Client: An arginine sits on a loop of my target, the type VI secretion lipoprotein TssJ from Variovorax, near a group of helical phenylalanines. What does that site want from a nanobody?

The target sequence is: MTTVAVSLTAGPDANPDARGRASPLTVRVYALKSPGPFEGADFFSLFEKDQATLGAELVQREEVLLRPGESKKLDFNLPPDAKAIGVMAAFRDLDRARWREVRPVTTGKAQSLDVLLGARQMRIDAK

The starting nanobody is: EVQLVESGGGLVQPGGSLRLSCTTSTSVFSLFAMGWYRQAPGKQRELVASITSRGKTDYADSMKGRFTISRDNARNTVFLEMNNLTTEDTAVYYCNAELPRGGVPGPDYWGQGTQVTVSS

The predicted pose of the binder on its target:
């Protein structure tokens, strides 16, 4: 069993609209057997049909809504064949956003990931 | 990259009609809810009409009966038919595309706008 704690934090300037006002942001976290299908998929295939797009590589899926300045925590208890955590976010300014990131997961170890969501980007810091 | 291009604006006399078009560059046009917004000088941008990916329409109360939104998914185009125009309809009209997620913001795109001027 592999345990992963994922902390998701949206900055106060997260996901601005056309007038620069920060907006709520939909974030999905996937536990994956391998990152390939997640990394290779286009946003719309993932957003609309993630289970079909990821297929057998998908181990677990979580979706949350983050308001600007909000934090949420997710805990994953994963089988040993889960090898990666993929995060995507439905930024309004999608074509200018870094909307996807992935991090490897070490089988059998407790791990923490901090996901920081800004105006048009995300960053994953492993602990 | 999704780009929206409006056309069909111009000068028209009161009581006249115009048809606006908005063509998109995306192969996934059928996923988007489409909308028309307008902004008159000194005023806030306001919704005129919207149409869901499945074709369900909605109109601002003041536009009901005069304006019709429609879409052609095969041509990646949304239209706005405007009838019985008055000087109060003078504005820049903007096309909008957005993924429908139950009131939760998602990717959205705006055109540059097309000017409609109603004047005798």
């Amino acid at each position: 069993m592999t345990t992963v704690a994922v902390s998701l934090t949206a900055g106060p300037d997260a996901n601005p609209d056309a007038r620069g006002r920060a907006s709520p942001l939909t974030v999905r976290v996937y536990a994956l057997k391998s990152p390939g299908p997640f990394e290779g998929a286009d946003f719309f295939s993932l957003f609309e049909k993630d289970q079909a797009t990821l297929g057998a590589e998908l181990v677990q899926r979580e979706e949350v809504l983050l308001r600007p300045g909000e934090s949420k925590k997710l805990d994953f208890n994963l089988p040993p064949d889960a090898k990666a955590i993929g995060v995507m976010a439905a930024f309004r300014d999608l074509d200018r956003a870094r909307w996807r990131e992935v991090r490897p997961v070490t089988t059998g170890k407790a791990q923490s990931l901090d996901v920081l969501l800004g105006a048009r980007q995300m960053r994953i810091d492993a602990k | 990259e999704v780009q929206l291009v409006e056309s069909g604006g111009g000068l028209v006399q009161p009581g006249g009609s115009l048809r606006l078009s908005c063509t998109t560059s995306t192969s996934v046009f059928s996923l988007f809810a489409m909308g028309w917004y307008r902004q008159a000088p000194g005023k806030q941008r306001e919704l005129v009409a919207s149409i869901t990916s499945r074709g369900k329409t909605d109109y601002a109360d003041s536009m009901k009966g005069r304006f019709t939104i429609s879409r052609d998914n095969a041509r990646n185009t949304v239209f706005l038919e405007m009838n019985n125009l008055t000087t109060e309809d003078t504005a820049v009209y903007y096309c909008n595309a957005e993924l429908p997620r139950g009131g939760v913001p998602g990717p959205d795109y705006w055109g540059q706008g097309t000017q409609v001027t109603v004047s005798s």

Consultant: All the structures and binding effects I describe are computed, not measured. Residues are numbered sequentially along each chain, not by an antibody scheme. Each candidate is built on and compared with the baseline, meaning the best design so far.

Client: Binder Leu99, in CDR3, rests against target Phe44 and Phe47. Isoleucine in place of Leu99: good idea or bad idea for binding?

Consultant: Bad idea; predicted binding drops sharply. No reliable pose emerges, but I suspect that branching nearer the backbone spoils the fit against those rings.

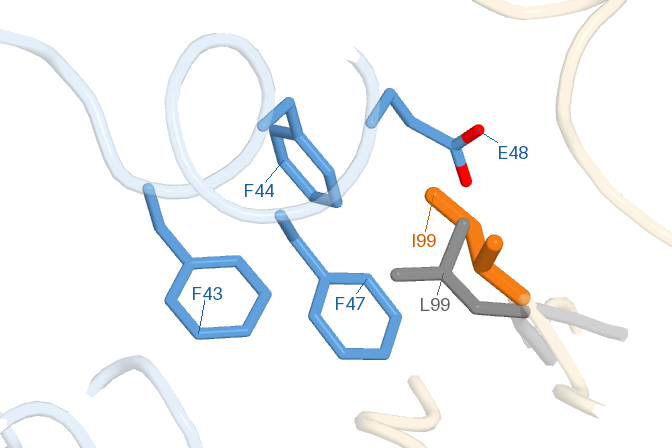
Isoleucine (orange) in place of binder Leu99 (gray), with target Phe43, Phe44, Phe47 and Glu48 in blue. In every panel, a dashed line is a polar contact in that particular model; only those that persist from model to model count as bonds in the text.

Client: Binder Asp108 forms a salt bridge and a backbone-to-backbone hydrogen bond with target Arg92. Does asparagine in place of Asp108 make a better or a worse binder?

Consultant: A much worse one, by prediction, with no dependable placement. Asparagine is similar in size but neutral, so losing the salt bridge is the likely cause.

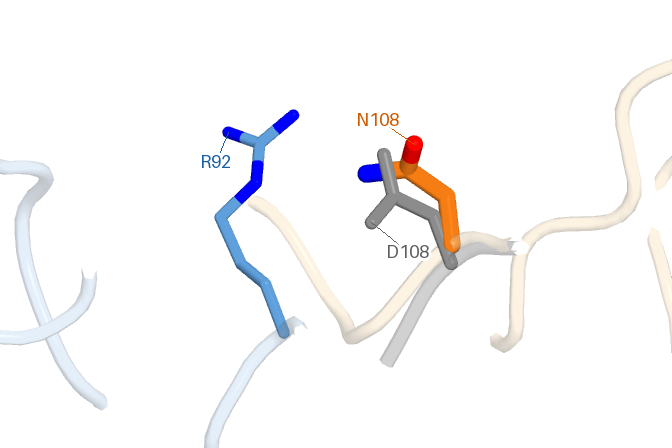
Asparagine in place of Asp108, overlaid on the baseline pose beside target Arg92.

Client: Binder Pro107 nestles against target Phe43, Ala90 and Leu94. Does the nanobody bind better with alanine in place of Pro107?

Consultant: No, modelled binding is far worse, and the pose is uncertain. Alanine offers less nonpolar surface and lacks the ring that restrains the backbone; either could matter.

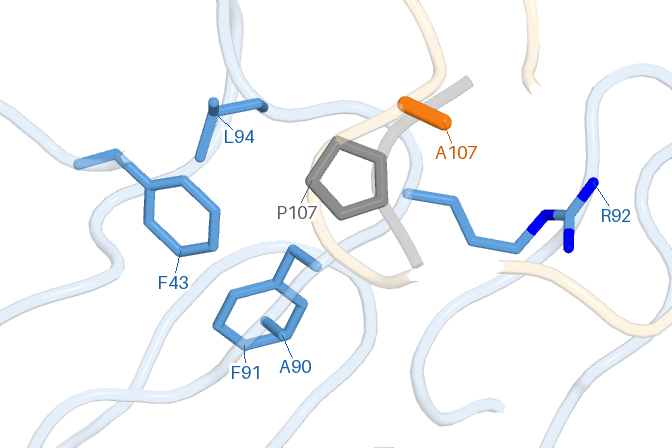
Alanine in place of Pro107, with target Phe43, Ala90 and Leu94.

Client: Facing those same residues, is leucine in place of Pro107 expected to keep, gain or lose binding?

Consultant: Likely to lose a great deal. The nanobody finds no convincing position, which suggests that a larger hydrophobic side chain cannot replace proline's shape.

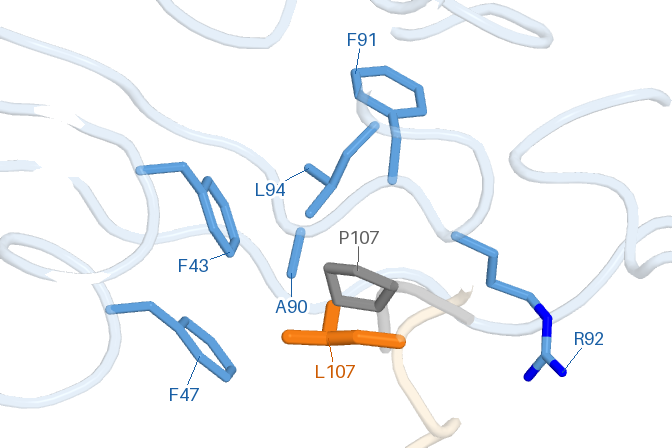
Leucine in place of Pro107, with target Phe43, Phe47, Ala90 and Leu94.

Client: Back to the binder aspartate paired with target Arg92. Arginine in place of Asp108: good idea or bad?

Consultant: Bad; computed binding falls steeply. There is no trustworthy pose, but a positive charge facing Arg92 would presumably turn attraction into repulsion.

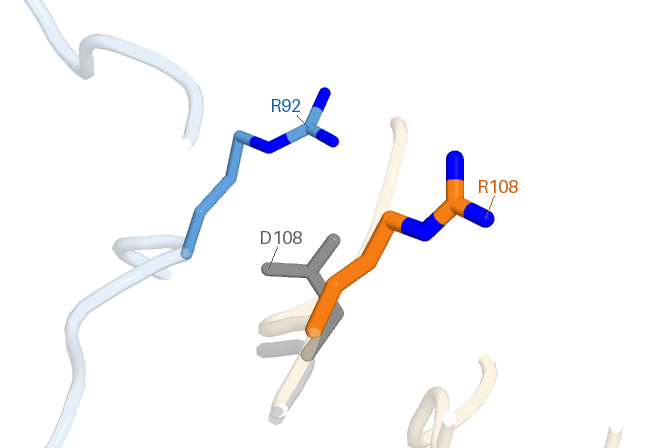
Arginine in place of Asp108, overlaid on the baseline pose beside target Arg92.

Client: Binder Arg101 lies against target Phe47, hydrogen-bonds to its backbone and forms a salt bridge with target Glu48, while sitting near target Arg28. Would valine in place of Arg101 make a better or a worse binder?

Consultant: A better binder, the predictions say. Val101 contacts target Thr26, Phe47 and Ala90, and its backbone hydrogen-bonds to Thr26. The salt bridge goes, as does the contact between binder Pro105 and target Pro24. A compact fit and relief from repulsion by Arg28 probably outweigh those losses. This candidate becomes the baseline.

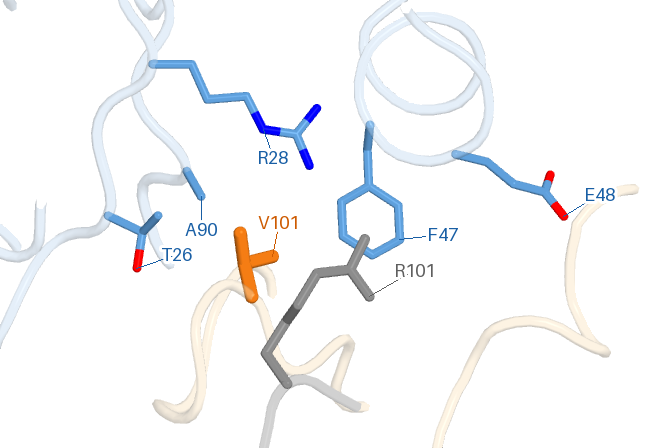
Valine in place of Arg101, with target Thr26, Arg28, Phe47, Glu48 and Ala90.

Client: In that baseline, binder Val104 leans on target Leu65. Is binding better with lysine in place of Val104?

Consultant: No, it is predicted to be far worse. Lysine still touches Leu65, but binder Val101 loses its hydrogen bond to target Thr26 and its contact with Ala90. The long, charged side chain may displace that stretch of CDR3.

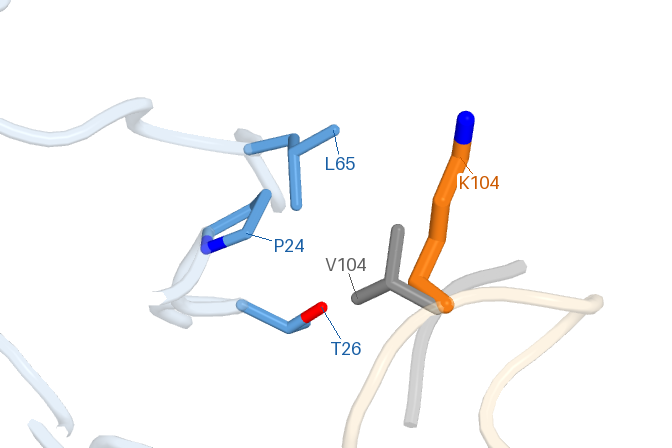
Lysine in place of Val104, with target Pro24, Thr26 and Leu65.

Client: Binder Val101 sits among target Thr26, Phe47 and Ala90. Should I expect leucine in place of Val101 to keep, gain or lose binding?

Consultant: Expect it to lose binding. Leucine retains Phe47 but gives up Thr26 and Ala90, hydrogen bond included. Since both leucine and arginine trail valine, this spot seems to suit a short, branched side chain. Val101 stays.

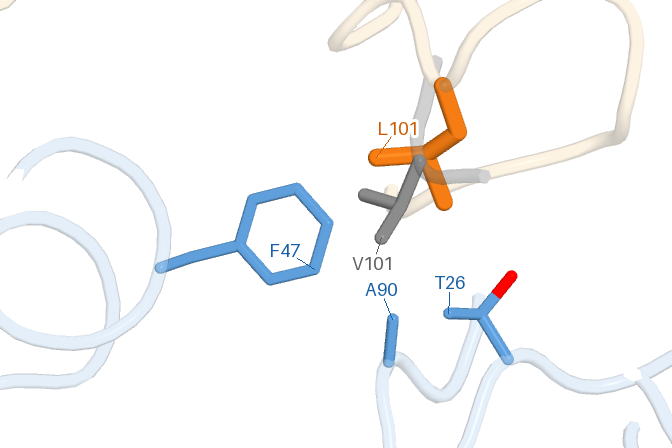
Leucine in place of Val101, with target Thr26, Phe47 and Ala90.

Client: Binder Tyr109 lies against target Asp95 and hydrogen-bonds to it. Arginine in place of Tyr109: good idea or bad?

Consultant: Bad; predicted affinity drops heavily, and no clear binding arrangement remains. Arginine could in principle pair with aspartate, so tyrosine's ring and hydroxyl apparently supply a fit that charge alone does not.

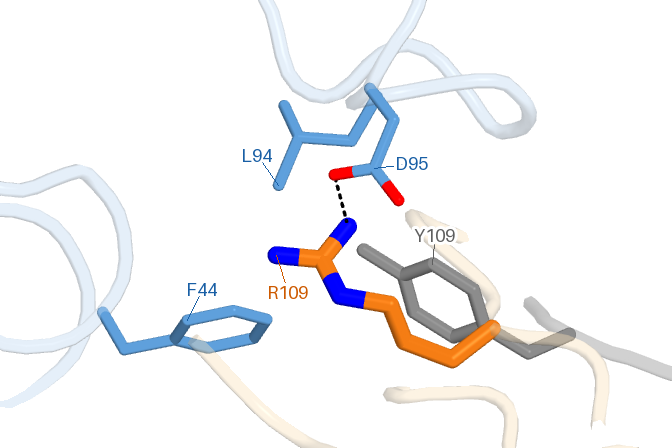
Arginine in place of Tyr109, with target Phe44, Leu94 and Asp95.

Client: With Val101 present, binder Pro107 still meets target Phe43, Ala90 and Leu94. Does leucine in place of Pro107 make this baseline a better or a worse binder?

Consultant: Far worse in the predictions, again without a settled pose. The gain at position 101 does not appear to relax the need for proline.

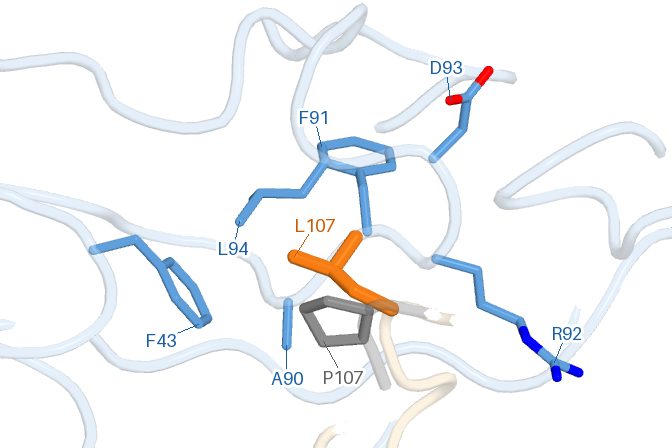
Leucine in place of Pro107, overlaid on the baseline pose near target Phe43, Ala90 and Leu94.

Client: Binder Asp108 still holds target Arg92 through both backbone and side chain. Does the nanobody bind better with glutamate in place of Asp108?

Consultant: Yes, computed binding is better. Glu108 keeps the same backbone hydrogen bond and salt bridge, so the contacts alone do not explain the gain. Unlike asparagine and arginine, it preserves the negative charge, and its extra reach may ease the pairing. Glu108 joins Val101 in the baseline.

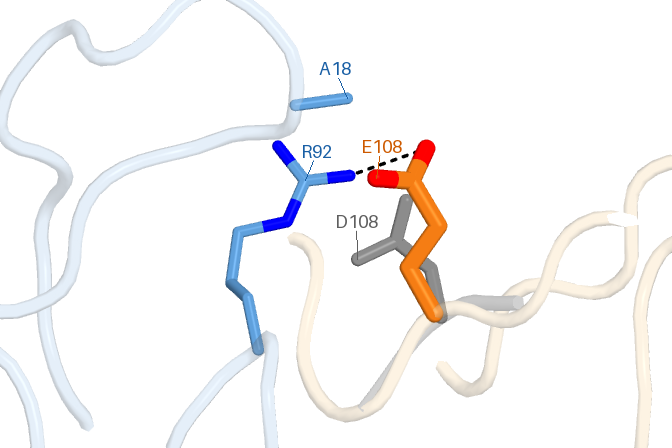
Glutamate in place of Asp108, with target Ala18 and Arg92.

Client: Binder Gly102 only grazes target Thr26 and Glu63. Is tyrosine in place of Gly102 expected to keep, gain or lose binding?

Consultant: Likely to lose a lot. Tyrosine settles against Glu63 and hydrogen-bonds to it, but binder Val101 loses its bond to target Thr26 and its contact with Ala90. Glycine's small size or flexibility may be what lets its neighbor seat properly.

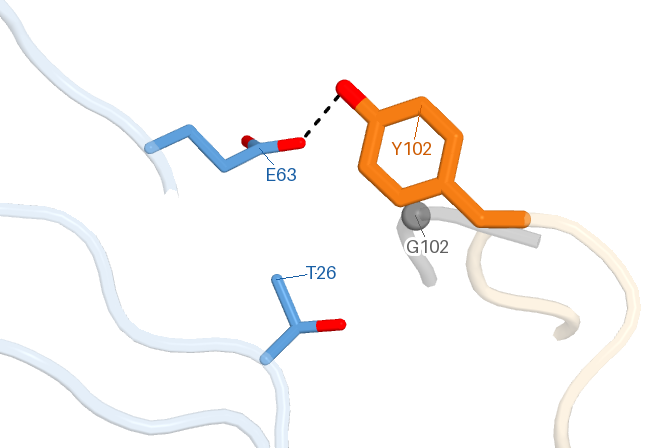
Tyrosine in place of Gly102, with target Thr26 and Glu63.

Client: What about tyrosine in place of Pro107, where the binder meets target Phe43, Ala90 and Leu94: good idea or bad?

Consultant: Bad; modelled binding weakens greatly, and the placement is unreliable. The aromatic ring may be too bulky here, and proline's backbone restraint is gone too.

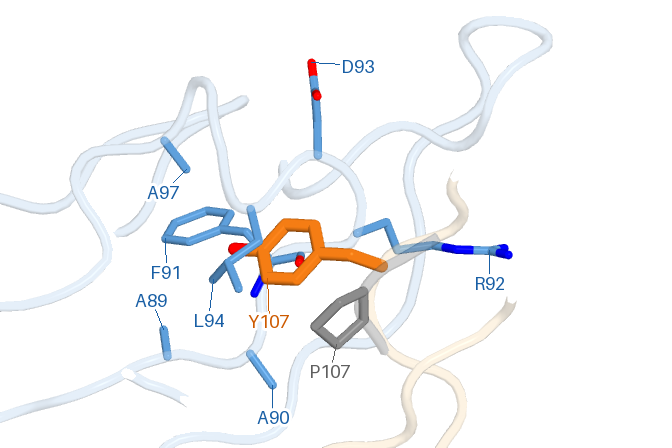
Tyrosine in place of Pro107, overlaid on the baseline pose near target Ala90, Phe91, Arg92 and Leu94.

Client: Binder Glu98 also forms a salt bridge with target Arg92. Would proline in place of Glu98 give a better or a worse binder?

Consultant: A far worse binder, as computed. Pro98 makes no consistent contact with the target. The missing salt bridge is a plausible cause, though proline could also distort the base of CDR3.

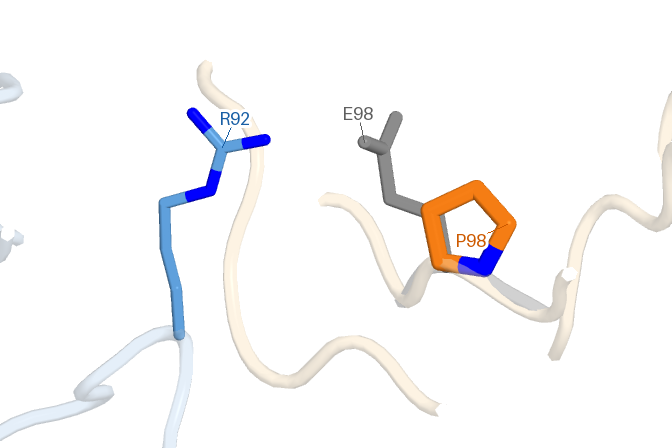
Proline in place of Glu98, with target Arg92.

Client: Is binding better with valine in place of Pro107, at the binder's contact with target Phe43, Ala90 and Leu94?

Consultant: No, the prediction is much worse, with no credible pose. Valine is close to proline in size, yet fares poorly like alanine, leucine and tyrosine. That points to proline's ring and the backbone shape it imposes.

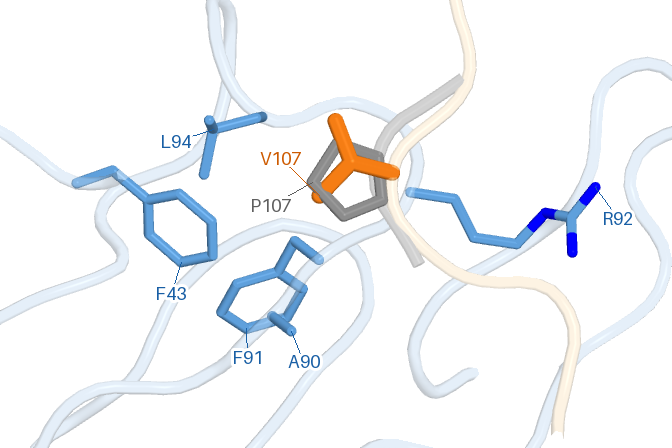
Valine in place of Pro107, with target Phe43, Ala90 and Leu94.

Client: Which design comes out best overall?

Consultant: The one with valine in place of Arg101 and glutamate in place of Asp108. Together, these substitutions give far better predicted binding than the start, although confidence in the modelled interface is only moderate.

Its sequence is: EVQLVESGGGLVQPGGSLRLSCTTSTSVFSLFAMGWYRQAPGKQRELVASITSRGKTDYADSMKGRFTISRDNARNTVFLEMNNLTTEDTAVYYCNAELPVGGVPGPEYWGQGTQVTVSS

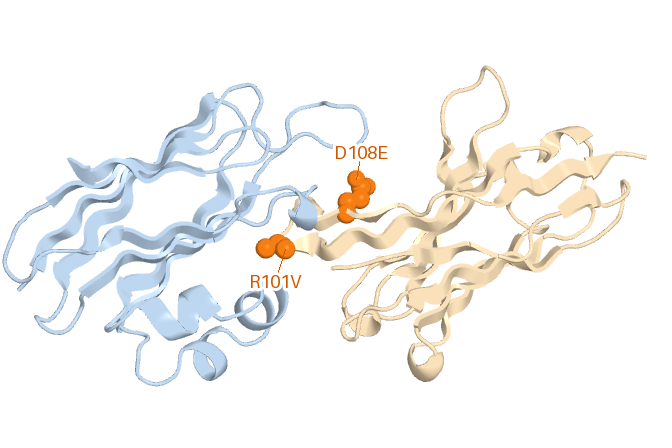
The whole complex, with the target pale blue, the binder pale orange, and the substituted Val101 and Glu108 side chains as orange spheres.

Client: So what does this target want from a binder?

Consultant: The predictions favor acidic side chains around target Arg92: binder Glu98 and, at position 108, glutamate ahead of aspartate. On the nonpolar surface they favor particular shapes, with binder Leu99 against target Phe44 and Phe47, and binder Pro107 against target Phe43, Ala90 and Leu94. They also prefer a compact valine at binder position 101, its backbone bonded to target Thr26, and binder Tyr109 on target Asp95. CDR1 adds contacts with target Phe44 and Glu48, but no candidate tests them.

They disfavor removing either negative charge, replacing Pro107, or trading Tyr109 for arginine. They also weigh against long or bulky side chains at binder positions 101, 102 and 104, where a substitution can keep or add a contact of its own while costing the loop its hold on target Thr26 and Ala90.